# Substitutions in a minibinder against a Chitinophaga DinB family protein

A phenylalanine on a target loop was the most distinctive residue of this site, lying against two binder helices at once. The target was a DinB family protein from Chitinophaga, and the binder a 68-residue helical minibinder. All structures and binding effects were computed rather than measured.

Target sequence: MTTTTLIAEIRTSTDELLDAISLFTHEQLNQVPFAGSWTPGQVAQHLLKSESGIPQLFEGNTAPANREPDALVPVIHSIFLDFTTKMQSPDFILPDEEPKNGEALRQQLKQNREHILQLISTRDLTRHLTDFAFPELGELTGFEWMKFMISHAKRHTHQMKNMLPHFNSVSK

Starting binder sequence: MRTLRESLRALLEYLEESGKRAAIMAVYEFGMILNQDPNVSEETKAKYKEIFRGSIESIIAALREELR

Computed backbone of the complex, before any changes:
């Protein structure tokens, strides 16, 4: 896979993520869809915070990988794109009572994705980013980090889309 | 609302009953949620970041020790 193809995949992923946020009115974005769930805005904020840490990995320490630079992509896909797996998430985060602004989240996510695109365009994506080790999987290459970012966003976008029917349960 | 200790116990129980792929996902998401929590000290965040770098087996062992 070339960096050009990866950039196109990231841009498609970005459009899908931003469109998913736009599915919600301001009120729905900040409404719990069912007991024990985050709001759609909290899910989007989780993605923003998670992805905002990625530039530091590219700017930090790297090392040669002693394996194919895409070797972990299939296992990353099997973990994050299997939507039949129901994860029981321990919830210890205090509720963030501040309303989330959908347009602000969209612009911050977009800006961070554009920053990431700039970083990857000048870097050797076959190297491990050594400042973070993924549980069980170890250190990922820059290429694998981009594939993970896409998959992680797709999983949470799927989560957000599953929230919509719960907002439509209020009868008129 | 759960305390951190209660949340870690729930994570440990989930890991002990789940397959490896589900466990990897749970540890990753838990770690990211922990790292994003403003009420958790930086020292505590760094501790679990280090624990969560390991294999699922080593993570289970570390959590059992922490929660003994």
């Amino acid at each position: 896979m070339t960096t050009t193809t990866l950039i196109a995949e990231i841009r498609t992923s970005t459009d899908e993520l931003l469109d998913a946020i736009s599915l919600f009115t301001h009120e729905q974005l900040n409404q719990v869809p069912f007991a024990g769930s985050w709001t759609p805005g909290q899910v989007a904020q989780h993605l923003l915070k998670s992805e905002s840490g990625i530039p530091q990995l590219f700017e930090g320490n790297t090392a040669p990988a002693n394996r194919e630079p895409d070797a972990l992509v299939p296992v990353i896909h099997s973990i994050f794109l299997d939507f039949t797996t129901k994860m029981q998430s321990p919830d210890f985060i205090l509720p963030d009572e501040e309303p989330k602004n959908g347009e602000a989240l969209r612009q911050q996510l977009k800006q961070n994705r554009e920053h990431i695109l700039q970083l990857i365009s000048t870097r050797d994506l076959t190297r491990h980013l050594t400042d973070f080790a993924f549980p069980e999987l170890g250190e990922l290459t820059g290429f694998e980090w981009m594939k993970f970012m896409i998959s992680h966003a797709k999983r949470h976008t799927h989560q957000m889309k599953n929230m919509l029917p719960h907002f439509n349960s209020v009868s008129k | 609302m759960r305390t951190l200790r209660e949340s870690l116990r729930a994570l440990l129980e989930y890991l002990e009953e789940s397959g490896k792929r589900a466990a990897i996902m749970a540890v990753y998401e838990f770690g990211m949620i922990l790292n994003q929590d403003p009420n958790v000290s930086e020292e505590t965040k760094a501790k679990y970041k280090e624990i969560f770098r390991g294999s699922i087996e080593s993570i289970i062992a570390a959590l059992r020790e922490e929660l003994r």

Binder helix 2 supplied most of the starting interface. Its Phe30 and Ile33 met that phenylalanine, target Phe92, while its Glu29 hydrogen-bonded to target His46, His152 and His156. Binder Tyr28 sat among target Phe80, Phe132, Phe134 and Phe148, and binder Lys20, Gly54 and Ile56 gathered around target Glu136.

## Design 1: Ile33Leu

The Ile33Leu variant was dropped, as it was predicted to bind worse than the start. On binder helix 2, isoleucine had touched target Trp38, Phe92 and Ile93, whereas leucine lay against target Lys49. Moving the side chain's branch point apparently spoiled the fit to this hydrophobic patch.

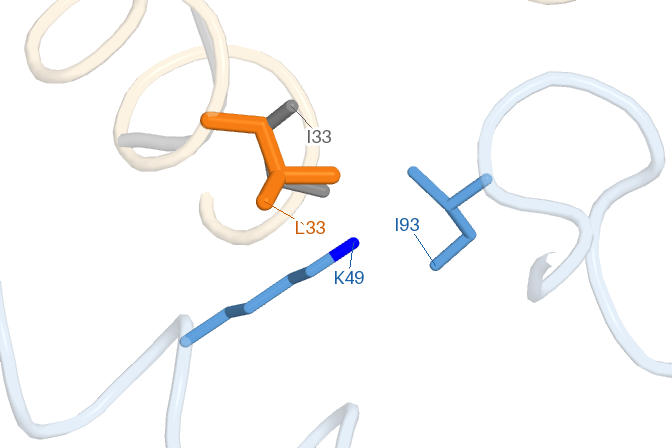
Ile33Leu near target Lys49 and Ile93, with the old binder overlaid on the new pose, the old side chain gray, the new one orange and target residues blue. Only one of the repeated predictions is pictured each time, with dashes for its possible hydrogen bonds; a bond that most other predictions lack is treated as absent in the text.

## Design 2: Tyr14Arg, Glu29Arg, Leu34Phe

Following Tyr14Arg, Glu29Arg and Leu34Phe, the modelled complex was far less stable. The pose shifted, and binder Arg29 kept a hydrogen bond only to His46 of the target's histidine cluster. Position 14, on binder helix 1, traded target Met87 for Gln88 and Phe92, while position 34 had no steady contact before or after. Arginine cannot accept hydrogen bonds as glutamate does, a plausible cause that was not tested alone.

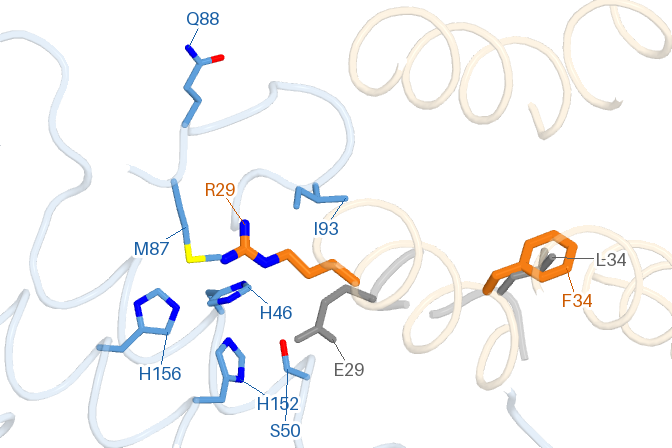
Glu29Arg and Leu34Phe, with the old binder overlaid, near target residues including His46, His152 and His156.

## Design 3: Ile56Tyr

Carrying Ile56Tyr, the computed complex appeared less stable than the running best. This residue of binder helix 4 kept its backbone hydrogen bond to target Glu136 but no longer packed against it, and the salt bridge from binder Lys20 to that glutamate disappeared. A large, flat ring probably fitted here less well than isoleucine.

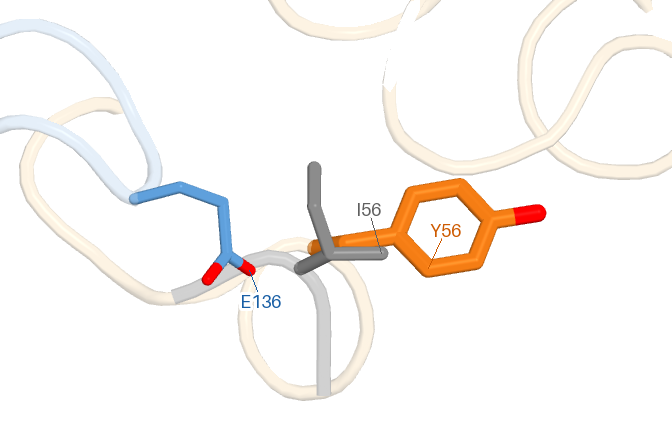
Ile56Tyr beside target Glu136.

## Design 4: Arg21Ser, Ile33Tyr, Arg53Lys

With Arg21Ser, Ile33Tyr and Arg53Lys, the predicted complex seemed about as tightly bound, and the start remained the running best. Binder Ser21 lost the hydrogen bond to target Ser78, and Lys53, on binder helix 3, lost the salt bridge to target Glu139. Binder Tyr33 left target Phe92 but kept Trp38 and Ile93 and hydrogen-bonded to His46. Gains and losses may have cancelled, or each may have mattered little.

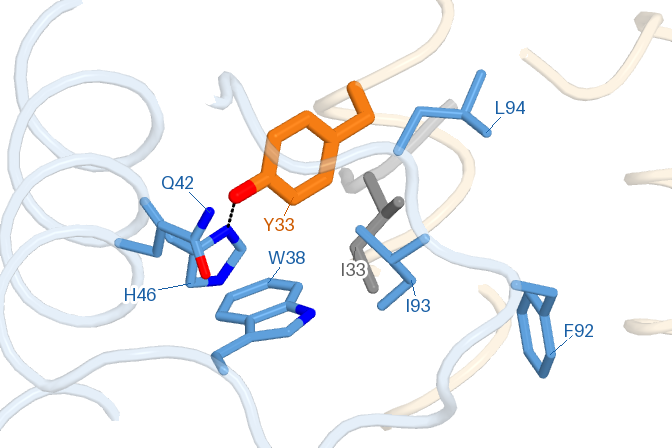
Ile33Tyr among target residues including Trp38, His46, Phe92 and Ile93.

## Design 5: Ile56Gly

The Ile56Gly variant was discarded, with far worse predicted binding. Glycine only grazed target Glu136, where isoleucine had provided both packing and a backbone hydrogen bond, and the pose moved. Losing the side chain and loosening the helix backbone could both have contributed.

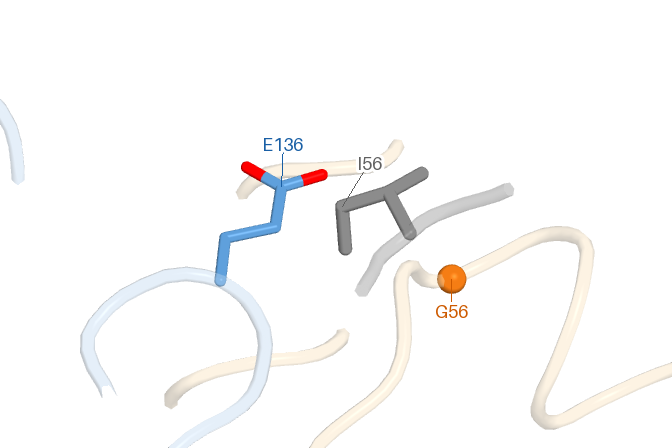
Ile56Gly beside target Glu136.

## Design 6: Ile33Arg

Following Ile33Arg, the complex was predicted to be less stable. Arginine kept target Ile93 and hydrogen-bonded to His46, but gave up Trp38 and Phe92 and brought a positive charge near target Lys49. Binder Glu29 also lost its bond to target His156. Repulsion and lost contacts likely outweighed the new bond.

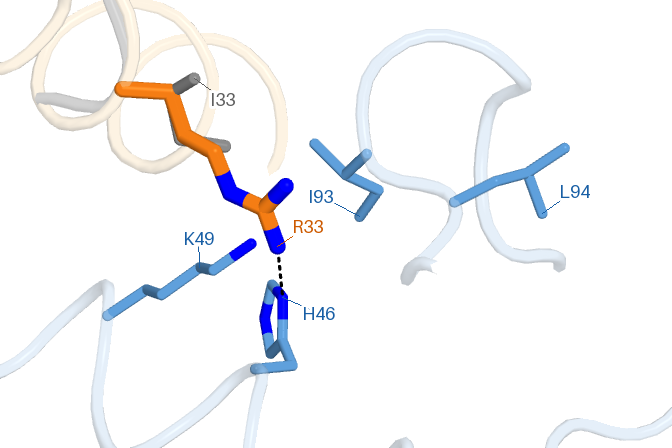
Ile33Arg, with the old binder overlaid, near target His46, Lys49, Ile93 and Leu94.

## Design 7: Phe30Leu

Carrying Phe30Leu, the modelled complex appeared less stable than the running best. Both side chains reached target Phe92 from binder helix 2, but leucine offered less surface and no aromatic pairing, which may have mattered. The hydrogen bond from binder Glu29 to target His156 was again lost.

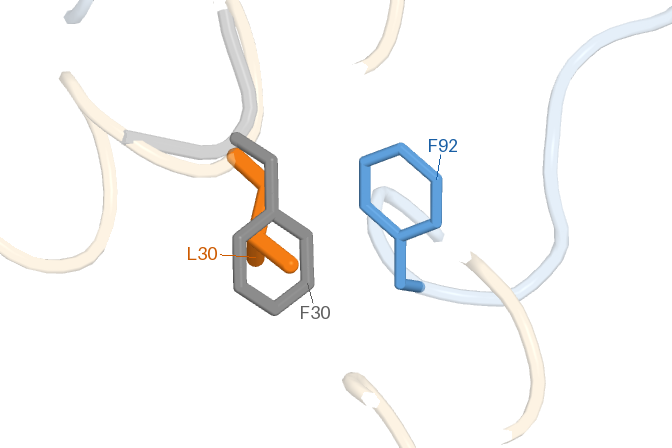
Phe30Leu, with the old binder overlaid, beside target Phe92.

## Design 8: Phe52Asp

With Phe52Asp, the computed complex seemed far more loosely bound. Either residue, on binder helix 3, only brushed the target loop around Ala133 and Pro135, so direct contacts did not explain the drop. The phenylalanine may have supported the binder's own fold, a role poorly suited to a small, charged side chain.

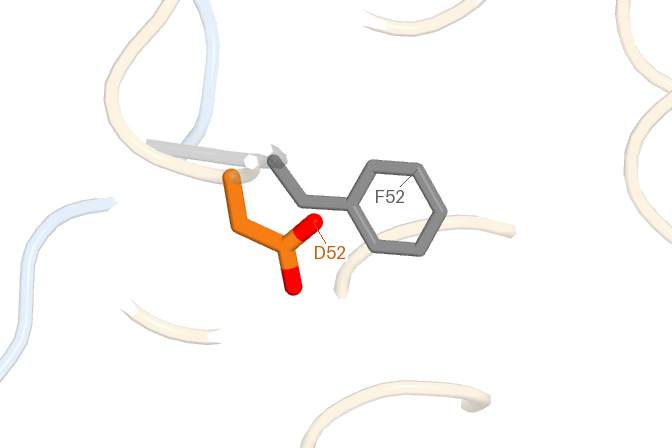
Phe52Asp, with no target residue near enough to be drawn.

## Design 9: Tyr14Met, Phe30Met, Ile33Val

The Tyr14Met, Phe30Met and Ile33Val variant was dropped for worse predicted binding. In a shifted pose, binder Met14 touched target Pro90 and Phe92 instead of Met87. Binder Met30 stayed on target Phe92, while the shorter Val33 retained only target Ile93. Replacing two rigid rings with flexible chains may have been costly, but the three effects could not be separated.

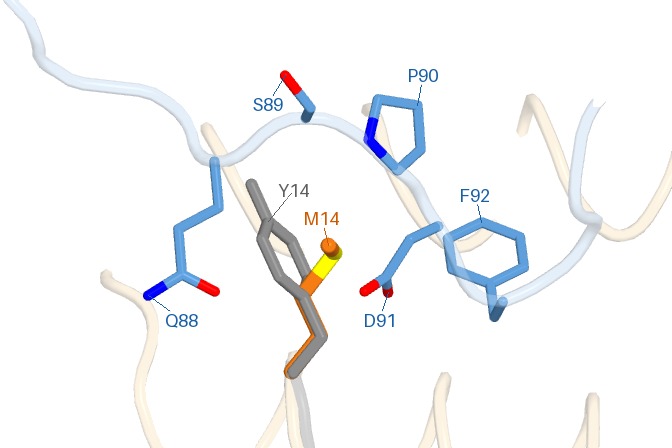
Tyr14Met, with the old binder overlaid, along target Gln88 to Phe92.

## Design 10: Ser7Ala, Tyr14Phe, Ile33Ser

Following Ser7Ala, Tyr14Phe and Ile33Ser, the predicted complex was more stable, and this design became the running best. On binder helix 1, Ala7 stayed against target Phe92, and Phe14 moved from target Met87 to Gln88. Binder Ser33 gave up isoleucine's hydrophobic contacts and scarcely reached the target, while binder Met32 gained target Phe132. These contacts did not readily explain the gain. Alanine favors helices and suits a nonpolar neighbor, but no single substitution could be credited.

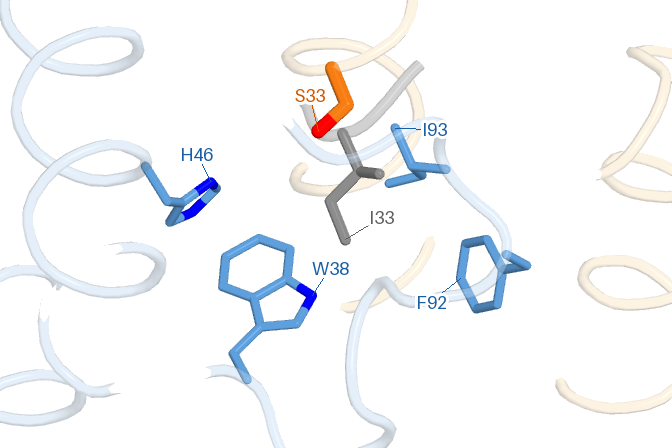
Ile33Ser near target Trp38, His46, Phe92 and Ile93.

## Design 11: Arg2Lys, Met25Ala, Lys49Arg

Carrying Arg2Lys, Met25Ala and Lys49Arg, the modelled complex appeared less stable than the new running best. Met25, on binder helix 2, had reached target Ile79, Phe80 and Arg155, whereas alanine reached only Phe80, probably leaving a gap. The charge-preserving swaps also lost contacts. Lys2, in the binder's opening loop, drew back from target Phe92, and Arg49, on binder helix 3, lacked the hydrogen bond to the backbone of target Asp131.

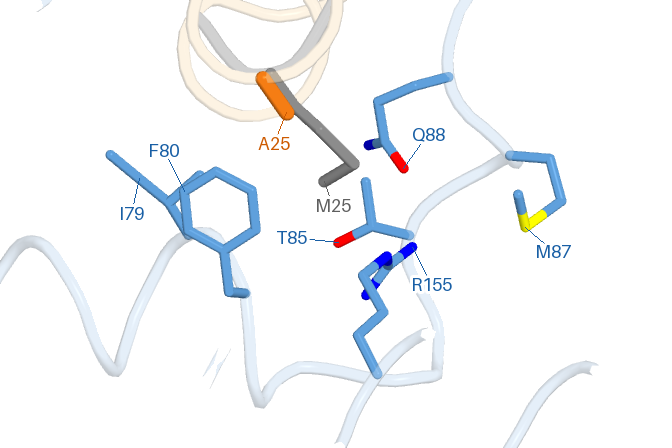
Met25Ala among target residues including Ile79, Phe80 and Arg155.

## Design 12: Tyr28Gln

With Tyr28Gln, the predicted complex seemed more tightly bound, and the substitution was carried forward. Tyrosine had hydrogen-bonded to target Ser50 and lain against Phe132, Phe134, Phe148 and His152. Glutamine settled against target Phe80, Phe134, Pro135 and Phe148. Elsewhere, binder Arg2, Phe14 and Ile24 gained contacts with target Asp91, Phe92 and Phe134, respectively. An aromatic pocket need not favor another ring: the slimmer, flexible amide may have let the whole binder seat better.

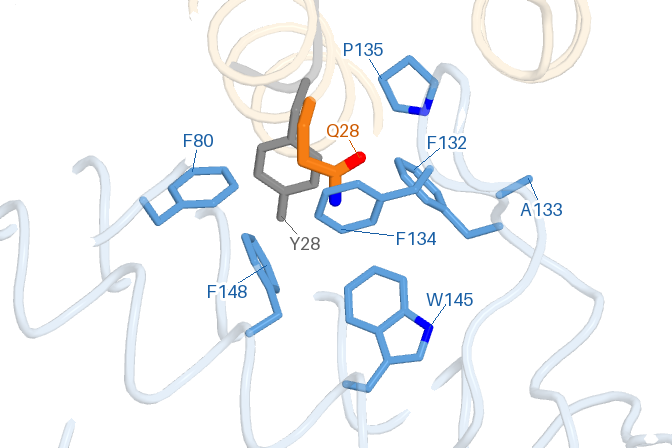
Tyr28Gln among target residues including Phe80, Phe134, Pro135 and Phe148.

## Design 13: Phe14Tyr, Gln28Tyr, Ser33Gly

The Phe14Tyr, Gln28Tyr and Ser33Gly variant was rejected, being predicted to bind far worse. Binder Tyr28 regained its bond to target Ser50 but left Phe80 and Pro135. Binder Tyr14 exchanged target Met87 and Phe92 for Gln88 and Pro90, and binder Gly33 made no lasting contact. Undoing the previous gain probably contributed, and glycine may also have weakened helix 2.

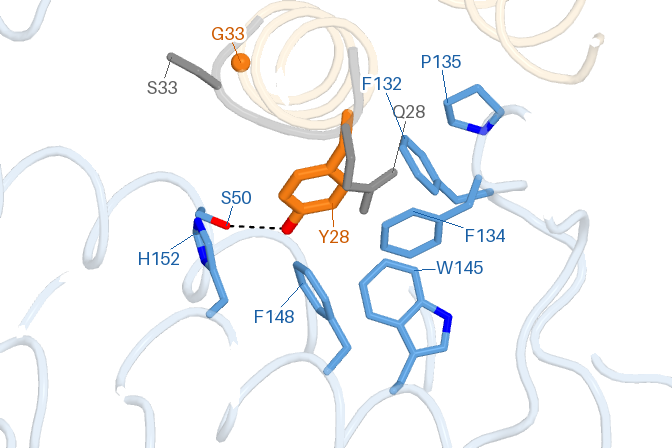
Gln28Tyr and Ser33Gly with target residues including Ser50, Phe132, Trp145 and Phe148.

## Design 14: Phe14Tyr, Arg21Lys, Gln28Tyr

Following Phe14Tyr, Arg21Lys and Gln28Tyr, the computed complex was far less stable. Binder Lys21 preserved arginine's contacts with target Ser78 and Ile79 and its salt bridge to Asp82. The two tyrosines lost the same partners as in design 13. A large drop without glycine at position 33 pointed toward this pair, although their shares remained unknown.

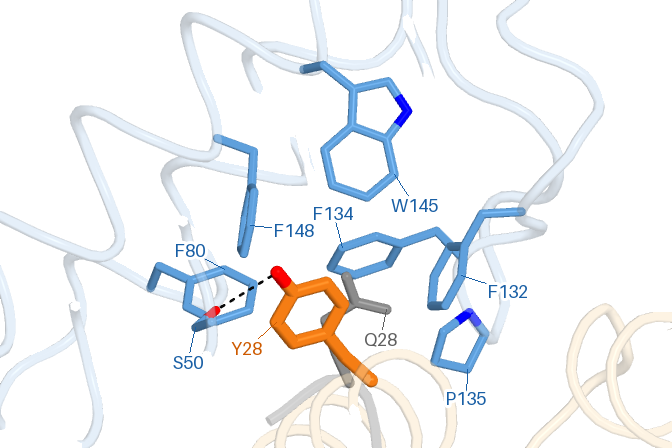
Gln28Tyr among target residues including Ser50, Phe80, Phe134 and Trp145.

## Design 15: Lys20Arg, Val27Leu, Phe30Ala

Carrying Lys20Arg, Val27Leu and Phe30Ala, the modelled complex appeared less stable than the running best. These positions on binder helix 2 kept their respective target partners, Glu136, Pro135 and Phe92. However, binder Ala10 lost target Phe92, and binder Ile24 lost target Phe134. Removal of the ring at position 30 was a likely contributor, given the result for Phe30Leu.

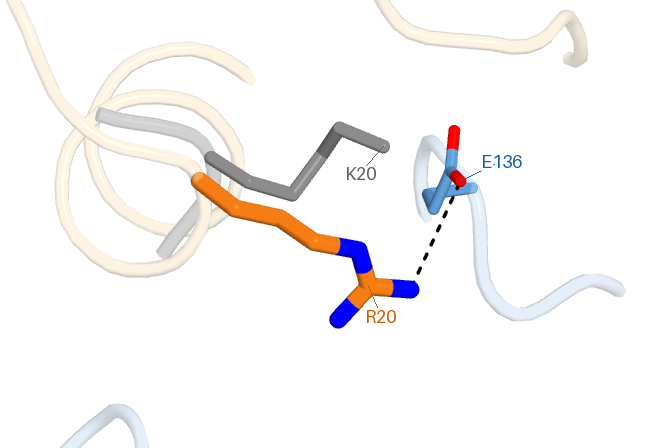
Lys20Arg beside target Glu136.

## Design 16: Ala26Arg, Gln28Phe, Ile56Ala

With Ala26Arg, Gln28Phe and Ile56Ala, the predicted complex seemed much more loosely bound. Ala26, on binder helix 2, had nestled against target Phe92. Arginine lost that contact, as did binder Ala10 and Leu11, suggesting too little room for a long, charged chain. Binder Phe28 gained target Phe132 and His152 but lost Pro135, and binder Ala56 replaced packing against target Glu136 with a backbone hydrogen bond. Any of the three could have contributed.

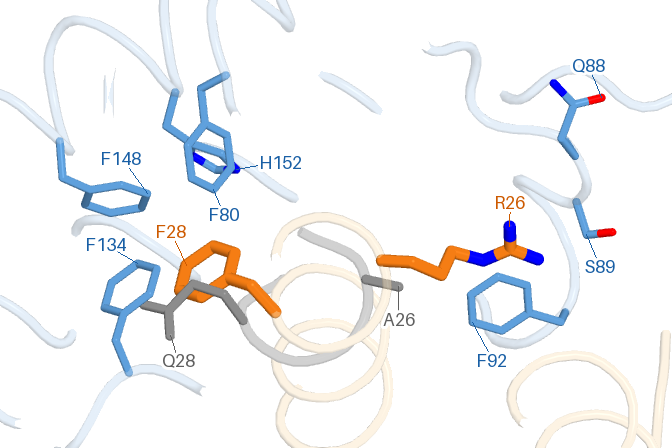
Gln28Phe and Ala26Arg with target residues including Phe80, Gln88, Phe92 and Phe148.

## Design 17: Glu57Trp

The Glu57Trp variant brought essentially no gain or loss in predicted binding and was not kept. Both side chains, on binder helix 4, only skimmed target Glu136, so the added bulk apparently found little to engage.

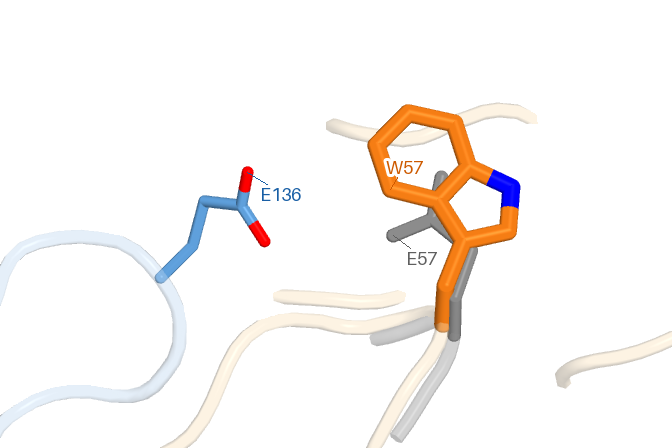
Glu57Trp near target Glu136.

## The final design and what the target wants

Design 12 was the best overall, carrying Ser7Ala, Tyr14Phe, Tyr28Gln and Ile33Ser. It was predicted to bind far better than the start, with a confidently modelled interface.

Final binder sequence: MRTLREALRALLEFLEESGKRAAIMAVQEFGMSLNQDPNVSEETKAKYKEIFRGSIESIIAALREELR

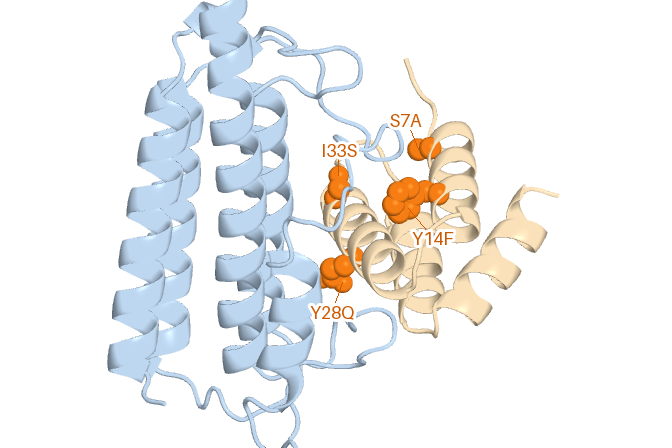
The final complex, with the target pale blue, the binder pale orange and side chains differing from the start as orange spheres.

The predictions favored an interface carried by binder helix 2. At position 28, glutamine suited the target's aromatic pocket better than tyrosine, the only gain traced to one substitution. Nearby, binder Glu29 offered an acceptor to the target's histidines, and Met25 a long nonpolar chain to target Ile79 and Phe80, although both were tested only in combinations.

Around target Phe92, the favored binder had phenylalanines at 14 and 30 and small alanines at 7, 10 and 26, with the evidence clearest for Phe30. Serine served at 33 alongside Ala7 and Phe14. At target Glu136, the favored arrangement was a salt bridge from binder Lys20 and branched, aliphatic packing from Ile56.

The predictions disfavored leucine or arginine at binder position 33, leucine at 30, tyrosine or glycine at 56, and aspartate in place of Phe52, despite that residue's scant contact with the target. Arginine at 26 or 29 appeared only in designs predicted to bind far worse.